The binder covers a surface of a LysR-family DNA-binding transcriptional regulator from Rhodobacterales that is made up of an exposed β-strand and the helices and loops around it, several of which carry arginines.

Target sequence: MKHLRIYTAIRLIQRQGSIRKAADMLAVSPSALNRSIQNFEESIGAEIFERIPSGVRLTSAGELLLDVVDRHLVEFSELQRQFGHLRDGEIGALRVGLGADIAAGLPLQALADLEADMPGISVEVSSGREMRRLRNRDIDLAVVTNPETDRSVEVLAAGQVPLVVCASADWTARGARPGLWDLLDDRLVLPPEGTGARAAIAHAIRRHALAEGPVTSVAAPYLAQLMRGAGCVCIFPETVFAGVEAEVLQRIAIDIGAVQISVLRLAGATMSRPAERFLRFMEARLDGAGR

Starting design, an 86-residue minibinder: NDDDDNAIVIVEYTQPDDDDPDTSYVLSLLYDPDINLAYIEYSLEGDDSKELLDEQVFPATESELSKAVDIFIKTVDKFIEERKKK

Predicted complex (target, then binder):
């Protein structure tokens, strides 16, 4: 318990570069936080931070400490998961990586279907670096757009999903049928860099020889909140808007193209029962989205 | 992409620097799952460089993340309005 707090404090100090700023965020005095760090450094026999002109940074010992602690926490989480299996294997767990460009709407509805079908299941959802995390066995399944070809992964299901243009409710069209070039003069909102949907949109923009201006990138779960802002236009896979009320966003009829949403696993991996059920719910909803 | 292995970009606004075409002003909302905190960062970024100009930190609860997104939106709105006045 106390050790987890000191590790959290160390990471926050590293992030801030300043003990004072970290202390403010932790709601403790800077002197109290500094004493806690010094006491910890004495207890392990190494300095964790060094002073630099701009504040503080981790020493080599500090970097080693956090690396070892992170690995230990991962190993302990894996042990806890295995204990859940030994507890008569009744339900198990599912770890799913969702691409930040599509981590709203349809895939979340499929997860809700799974939780209703298997009450008491442990579901862990994450975004970011899905392919690497799949290969490292940090997740069981990945749901991503336009994945790169790779012999180490298997495509379990796929569906073509159009890219759609939506504008905030207060957006006013400049004409009866705006074109792609008209969108680049507005507050443009796109999926995060490194996602398949973002790459497809960037390709479409370049094919029309259009220059990029200021842009906002946002992970899909936060899109609706962002779009309540004035005068925004977004381009996202259609499945992101599943369950979104029409008075929040207005569709604009522009053909941007499509992406393939794919459900992936590590090649040769065993399919757990929760993974098989999730795959079925995804297949059903991807088929319905194609209508 | 110049993020830490563990930090995730939630939302990011990029504005090319009028004075230097090789750099951009970047406002980012980041989530660090290791310490369960979120950050709004304002930085000047080039191909091989990043200079942190300002930062605000939040707990990464659902309500605090929603507040951080609202602060981000208001900050971007203000930044855009100030740019248009010049």
């Amino acid at each position: 318990m106390k050790h987890l707090r000191i590790y959290t404090a160390i990471r926050l100090i590293q992030r801030q570069g300043s003990i004072r700023k970290a202390a403010d965020m932790l709601a403790v005095s800077p002197s109290a936080l500094n004493r806690s760090i010094q006491n910890f450094e004495e207890s392990i026999g190494a300095e964790i931070f060094e002073r630099i002109p701009s504040g503080v940074r981790l020493t080599s010992a500090g970097e080693l400490l956090l690396d070892v602690v992170d690995r230990h926490l991962v190993e302990f989480s894996e042990l806890q998961r295995q204990f859940g299996h030994l507890r008569d294997g009744e339900i198990g767990a599912l770890r799913v990586g969702l691409g930040a460009d599509i981590a709203a709407g349809l895939p979340l509805q499929a997860l809700a279907d799974l939780e209703a079908d298997m009450p008491g299941i442990s579901v862990e959802v994450s975004s970011g670096r899905e392919m690497r995390r799949l290969r490292n066995r940090d997740i069981d399944l990945a749901v991503v757009t336009n994945p790169e070809t790779d012999r180490s992964v298997e495509v379990l299901a796929a569906g073509q999903v159009p890219l759609v243009v939506c504008a905030s409710a207060d957006w006013t069209a400049r004409g009866a049928r705006p074109g792609l070039w008209d969108l680049l003069d507005d507050r443009l909102v796109l999926p995060p860099e490194g996602t398949g949907a973002r790459a497809a949109i960037a390709h479409a923009i370049r094919r029309h020889a259009l220059a990029e201006g200021p842009v906002t990138s946002v992970a899909a779960p936060y899109l609706a909140q962002l779009m309540r802002g004035a005068g925004c236009v977004c381009i996202f896979p259609e499945t992101v808007f599943a369950g979104v009320e029409a008075e929040v966003l207005q569709r604009i009829a522009i053909d941007i193209g499509a992406v393939q949403i794919s459900v992936l696993r590590l090649a040769g991996a065993t399919m757990s029962r929760p993974a098989e059920r999730f795959l079925r719910f995804m297949e059903a909803r991807l088929d319905g989205a194609g209508r | 992409n110049d993020d830490d292995d563990n930090a995730i970009v939630i939302v990011e606004y990029t504005q090319p620097d009028d004075d230097d075409p090789d750099t951009s002003y970047v406002l980012s909302l980041l989530y660090d799952p290791d310490i369960n905190l979120a950050y709004i960062e304002y930085s000047l970024e080039g191909d091989d460089s990043k200079e942190l100009l300002d930062e605000q930190v939040f707990p990464a609860t659902e309500s605090e993340l929603s507040k951080a997104v609202d602060i981000f939106i208001k900050t971007v709105d203000k930044f855009i309005e100030e740019r248009k006045k010049k």

All structures and outcomes described here are computed predictions, and none has been tested in the laboratory.

In the starting design, binder I10, E12 and T14 on the first strand form backbone hydrogen bonds with target A219, S217 and V215. The binder's helix lies against target Y222, Q225, L226 and R187, while its third and fourth strands reach target L12, R15, Q16 and M25. Each mutant is made from, and compared with, the best design so far, called the incumbent.

Y13H, in the binder's first strand, improves predicted binding. The tyrosine rests against target P214 and V215. The histidine keeps the P214 contact and adds hydrogen bonds to T216 and the backbone of V215, which suggests that a smaller ring with polar nitrogens suits this strand edge. Elsewhere, binder P16 meets target P214, binder D70 forms a salt bridge with target R228, and binder L37 shifts from target L12 to M25. This mutant becomes the incumbent.

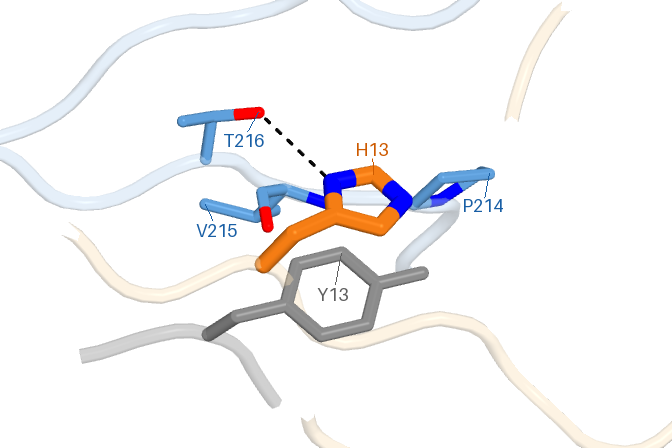
Binder mutation Y13H beside target P214, V215 and T216, with the old side chain in gray, the new one in orange and target residues in blue. Only one of the repeated predictions is pictured each time, with dashes for its possible hydrogen bonds; the description keeps to bonds found in a majority of the models.

Combining D32Y in the second strand with V69Y in the helix gives a large predicted loss. Binder D32 only grazes target R15, whereas Y32 lies against it and forms a hydrogen bond. Binder V69 contacts target Y222, whereas Y69 bonds to that residue's backbone and leans on Q225. Binder D5 gains a salt bridge with target R132, but binder D70 loses its links to target Q225 and R228, and binder I73 loses Q225. The bulky Y69 may disturb the seating of the helix, although the two mutations are not tested separately. Neither is kept.

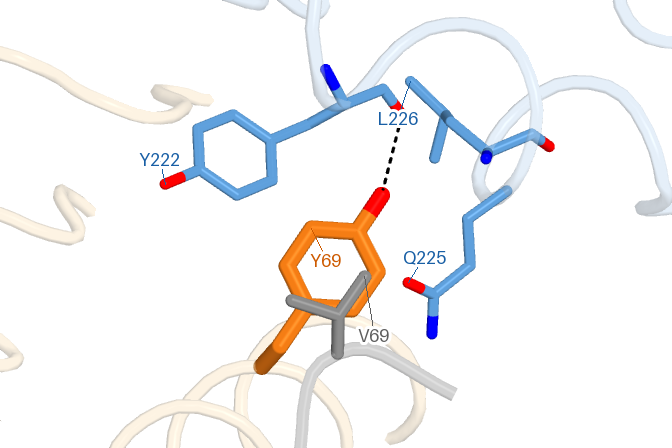
Binder mutation V69Y with target Y222, Q225 and L226.

The mutant carrying S49G in a loop and K67D in the helix scores above the incumbent. Neither position makes a lasting contact with the target before or after, and the only contact change is that binder L37 leaves target M25. The contacts do not explain the predicted gain, and it cannot be assigned to either mutation alone. Both are carried forward with Y13H.

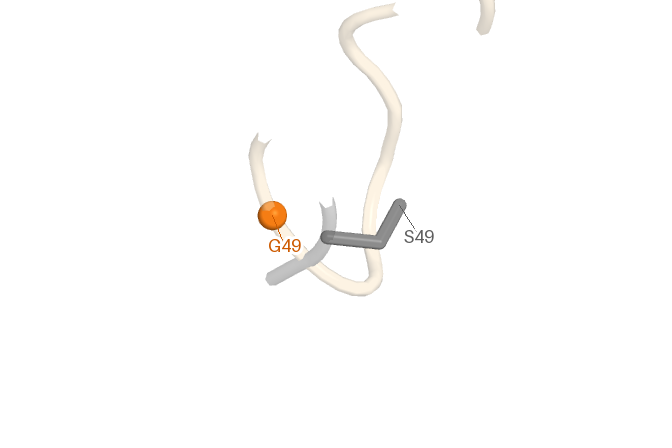
Binder mutation S49G, with the old binder overlaid on the new pose and no target residue near enough to draw.

With Y39F in the third strand and S66P in the helix, predicted binding is unchanged. Lacking the hydroxyl, binder F39 loses a hydrogen bond to target R15 but still lies against it. Binder P66 gives up the serine's side-chain hydrogen bond to target Q225, keeps the backbone one and adds contact with target Y222. The incumbent stays.

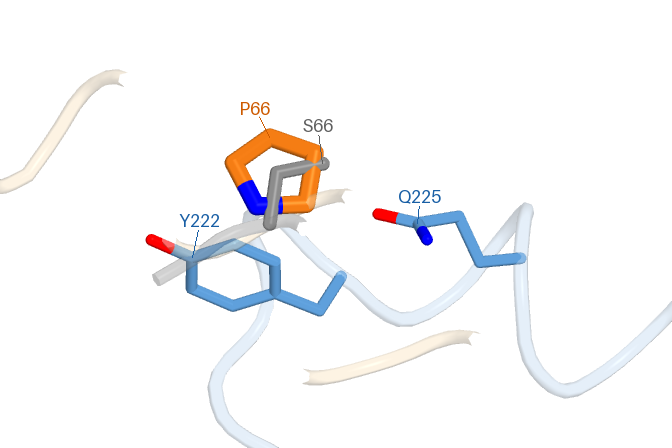
Binder mutation S66P, from the double mutant, with target Y222 and Q225.

S66P alone also scores level with the incumbent and is not retained. It makes the same exchange of a hydrogen bond to target Q225 for contact with Y222. Together, these two mutants suggest that the hydroxyls of binder S66 and Y39 are both dispensable.

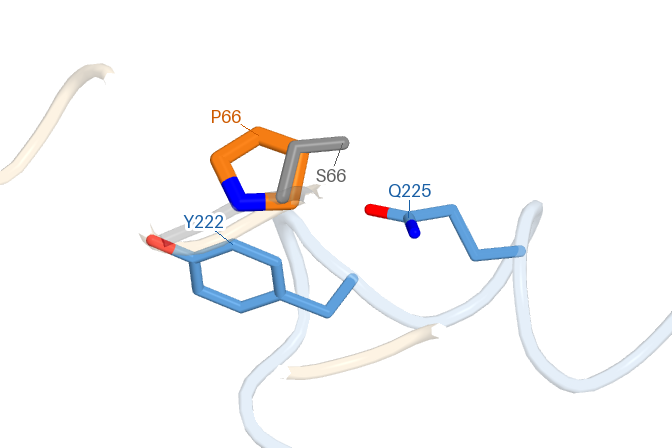
The single binder mutation S66P with target Y222 and Q225.

Y31F, in the second strand, produces no appreciable predicted gain or loss. Neither ring engages the target consistently, so removing the hydroxyl costs no interface contact. The incumbent keeps Y31.

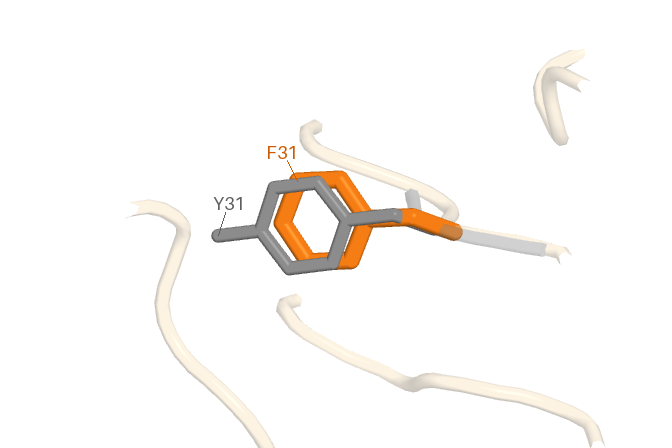
Binder mutation Y31F, with no target residue close enough to show.

The loop mutations D5Q and D34Q together leave predicted binding about the same and are set aside. Binder Q5 loses the aspartate's salt bridge with target R15 but preserves the backbone hydrogen bond to target R129. Binder position 34 loses a marginal contact with target R133, and binder V69 loses target Q225. Neither negative charge appears essential, despite the nearby arginines.

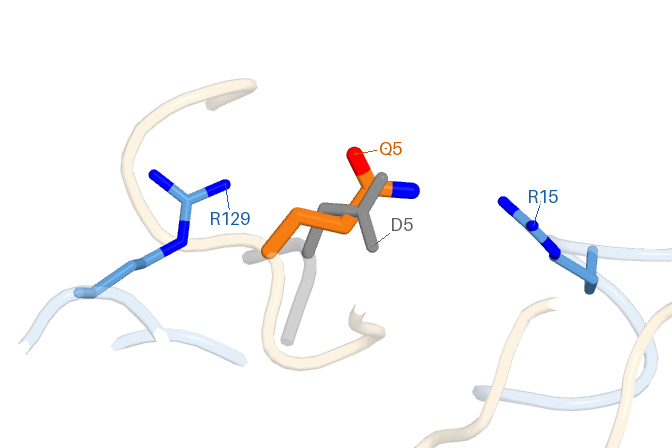
Binder mutation D5Q with target R15 and R129.

L65W, in the helix, scores far below the incumbent. The leucine rests on target Y222, and the tryptophan both contacts it and forms a hydrogen bond with it. Binder I8, H13 and D34 gain interactions with target G128, P214 and R133, respectively, while binder D5 loses target R15 and binder V69 loses target Q225. The previous mutant tolerates those same losses, so they do not readily explain this result. One possibility is that the indole is too large for the space beside Y222. L65 is retained.

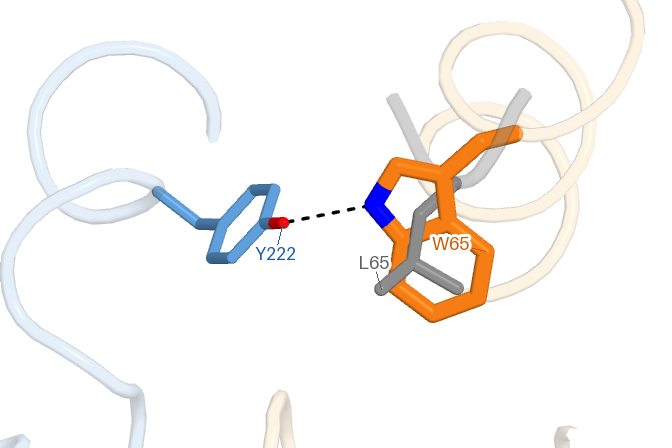
Binder mutation L65W with target Y222.

Predicted binding is unchanged by the loop mutation D34E. The aspartate brushes target R133, whereas the longer glutamate comes near the like charge of target D138, and binder V57 loses contact with target Q16. Any repulsion seems to cost little at this peripheral position, but the mutation is not adopted.

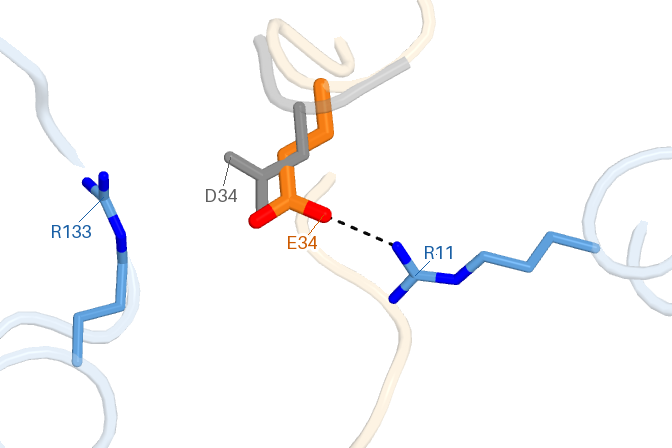
Binder mutation D34E with target R11 and R133.

T14I in the first strand, paired with T23S in a loop, reduces predicted binding. Binder I14 keeps the backbone hydrogen bond to target V215, and binder position 23 has no stable target contact with either side chain. Binder V57 loses target Q16, but it also does so in the neutral D34E mutant. The contacts leave the cause unclear, and both mutations are dropped.

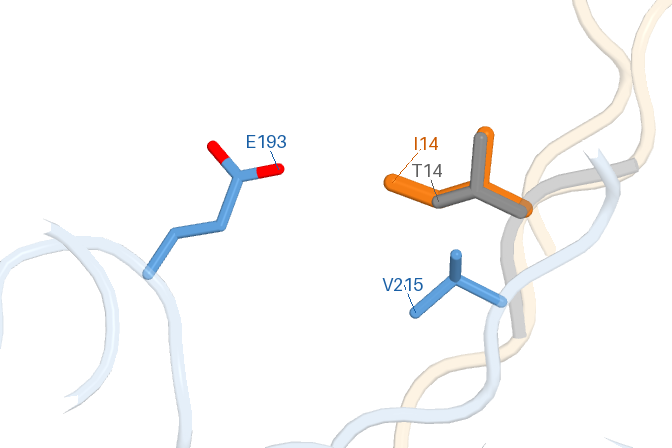
Binder mutation T14I with target E193 and V215.

The helix mutations S66D and V76I score about even with the incumbent, which stands. Binder D66 keeps only the backbone hydrogen bond to target Q225, again suggesting that the serine side chain contributes little. Binder V76 lies at the limit of contact with target R187 and T216, and I76 merely skims R187.

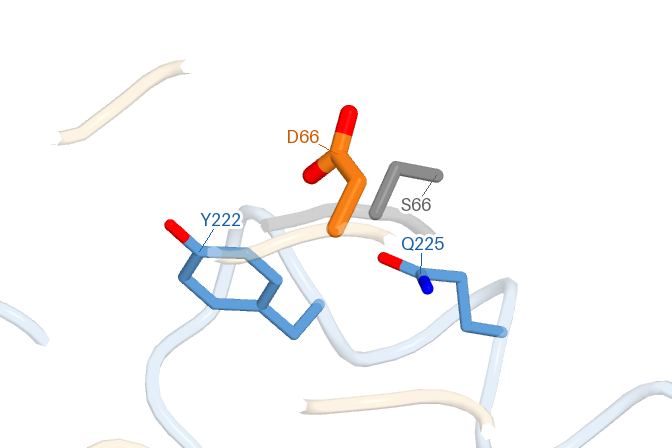
Binder mutation S66D with target Y222 and Q225.

For D2Q near the N-terminus combined with S66N in the helix, predicted binding holds steady. Binder Q2 loses the backbone hydrogen bond to target R129, and N66, like proline and aspartate, retains the backbone bond to target Q225 without the side-chain one. Binder D4 comes against target R15 as binder D5 loses its salt bridge there, and binder V69 loses target Q225. The N-terminal contacts appear to rearrange at little cost. Neither mutation is kept.

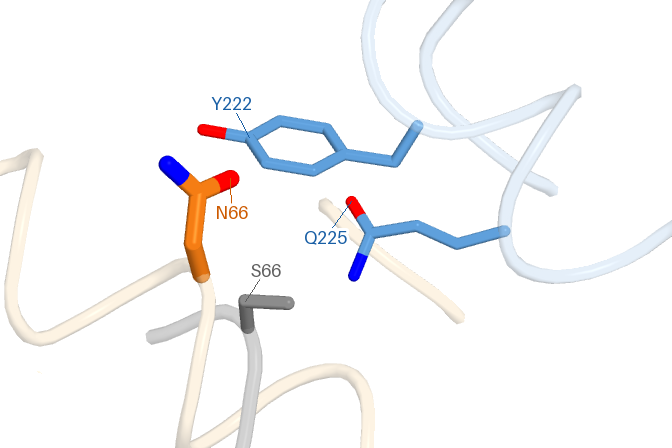
Binder mutation S66N with target Y222 and Q225.

D4Y, in the N-terminal loop, makes no clear difference to predicted binding. The aspartate only just reaches target D70, and the tyrosine makes similarly faint contact with target D67 and R132. The salt bridge from binder D5 to target R15 again disappears without evident penalty. The incumbent remains.

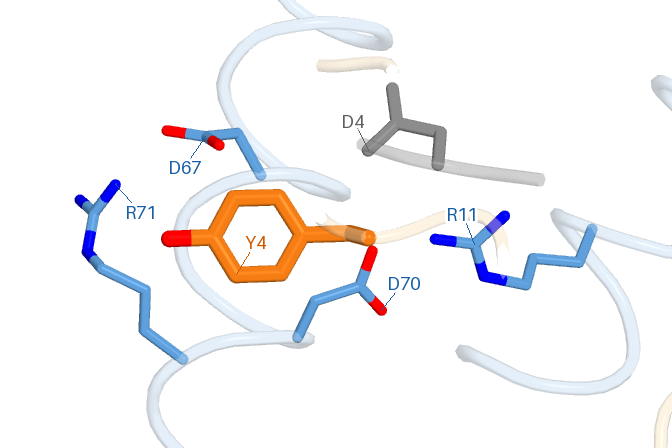
Binder mutation D4Y with target R11, D67, D70 and R71.

H13A, in the first strand, sharply reduces predicted binding and is rejected. Alanine cannot make the histidine's hydrogen bonds to target T216 and the V215 backbone, and it scarcely reaches those residues or R187. Binder V11 gains contact with target V218, but binder P16 loses target P214 and binder I80 loses target R187. Since histidine scores above both the larger tyrosine and the smaller alanine, its advantage probably lies in placing polar atoms at a suitable distance from the target strand.

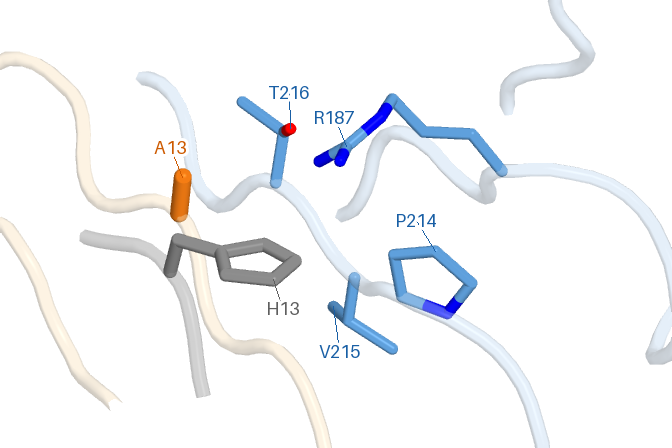
Binder mutation H13A with target R187, P214, V215 and T216.

The best design overall carries Y13H, S49G and K67D. It scores far above the starting design, and its interface is predicted with confidence.

Final sequence: NDDDDNAIVIVEHTQPDDDDPDTSYVLSLLYDPDINLAYIEYSLEGDDGKELLDEQVFPATESELSDAVDIFIKTVDKFIEERKKK

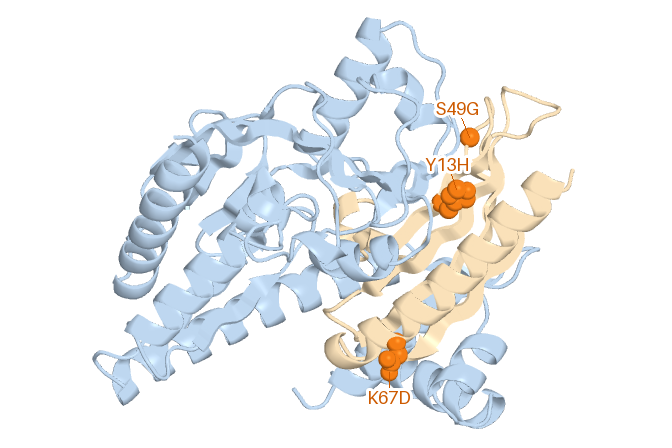
The whole final complex, with the target in pale blue, the binder in pale orange and the side chains that differ from the start as orange spheres.

For this target, the predictions favor a binder strand whose backbone at positions 10, 12 and 14 pairs with target A219, S217 and V215, with histidine at position 13 bonding to V215 and T216. Alongside it, they favor a helix that presents medium-sized aliphatic side chains (L65, V69 and I73) to target Y222, Q225 and L226, with binder D70 bonding to Q225 and the acidic D77 and nonpolar I80 meeting target R187. Binder I35, V57 and an aromatic ring at position 39 cover target R11, Q16, M25 and R15. Binder G49 and D67 are favored as a pair, for reasons the contacts do not reveal.

Binder position 66 accepts every side chain tried, each preserving the backbone bond to target Q225, and the mutations tried at positions 2, 4, 5, 31, 34 and 76 are tolerated. The predictions argue against alanine at 13, tryptophan at 65, and the pairs D32Y with V69Y and T14I with T23S. Large aromatic side chains beside target Y222 merit particular caution, since both mutants that introduce one show a large predicted loss despite forming a new hydrogen bond there.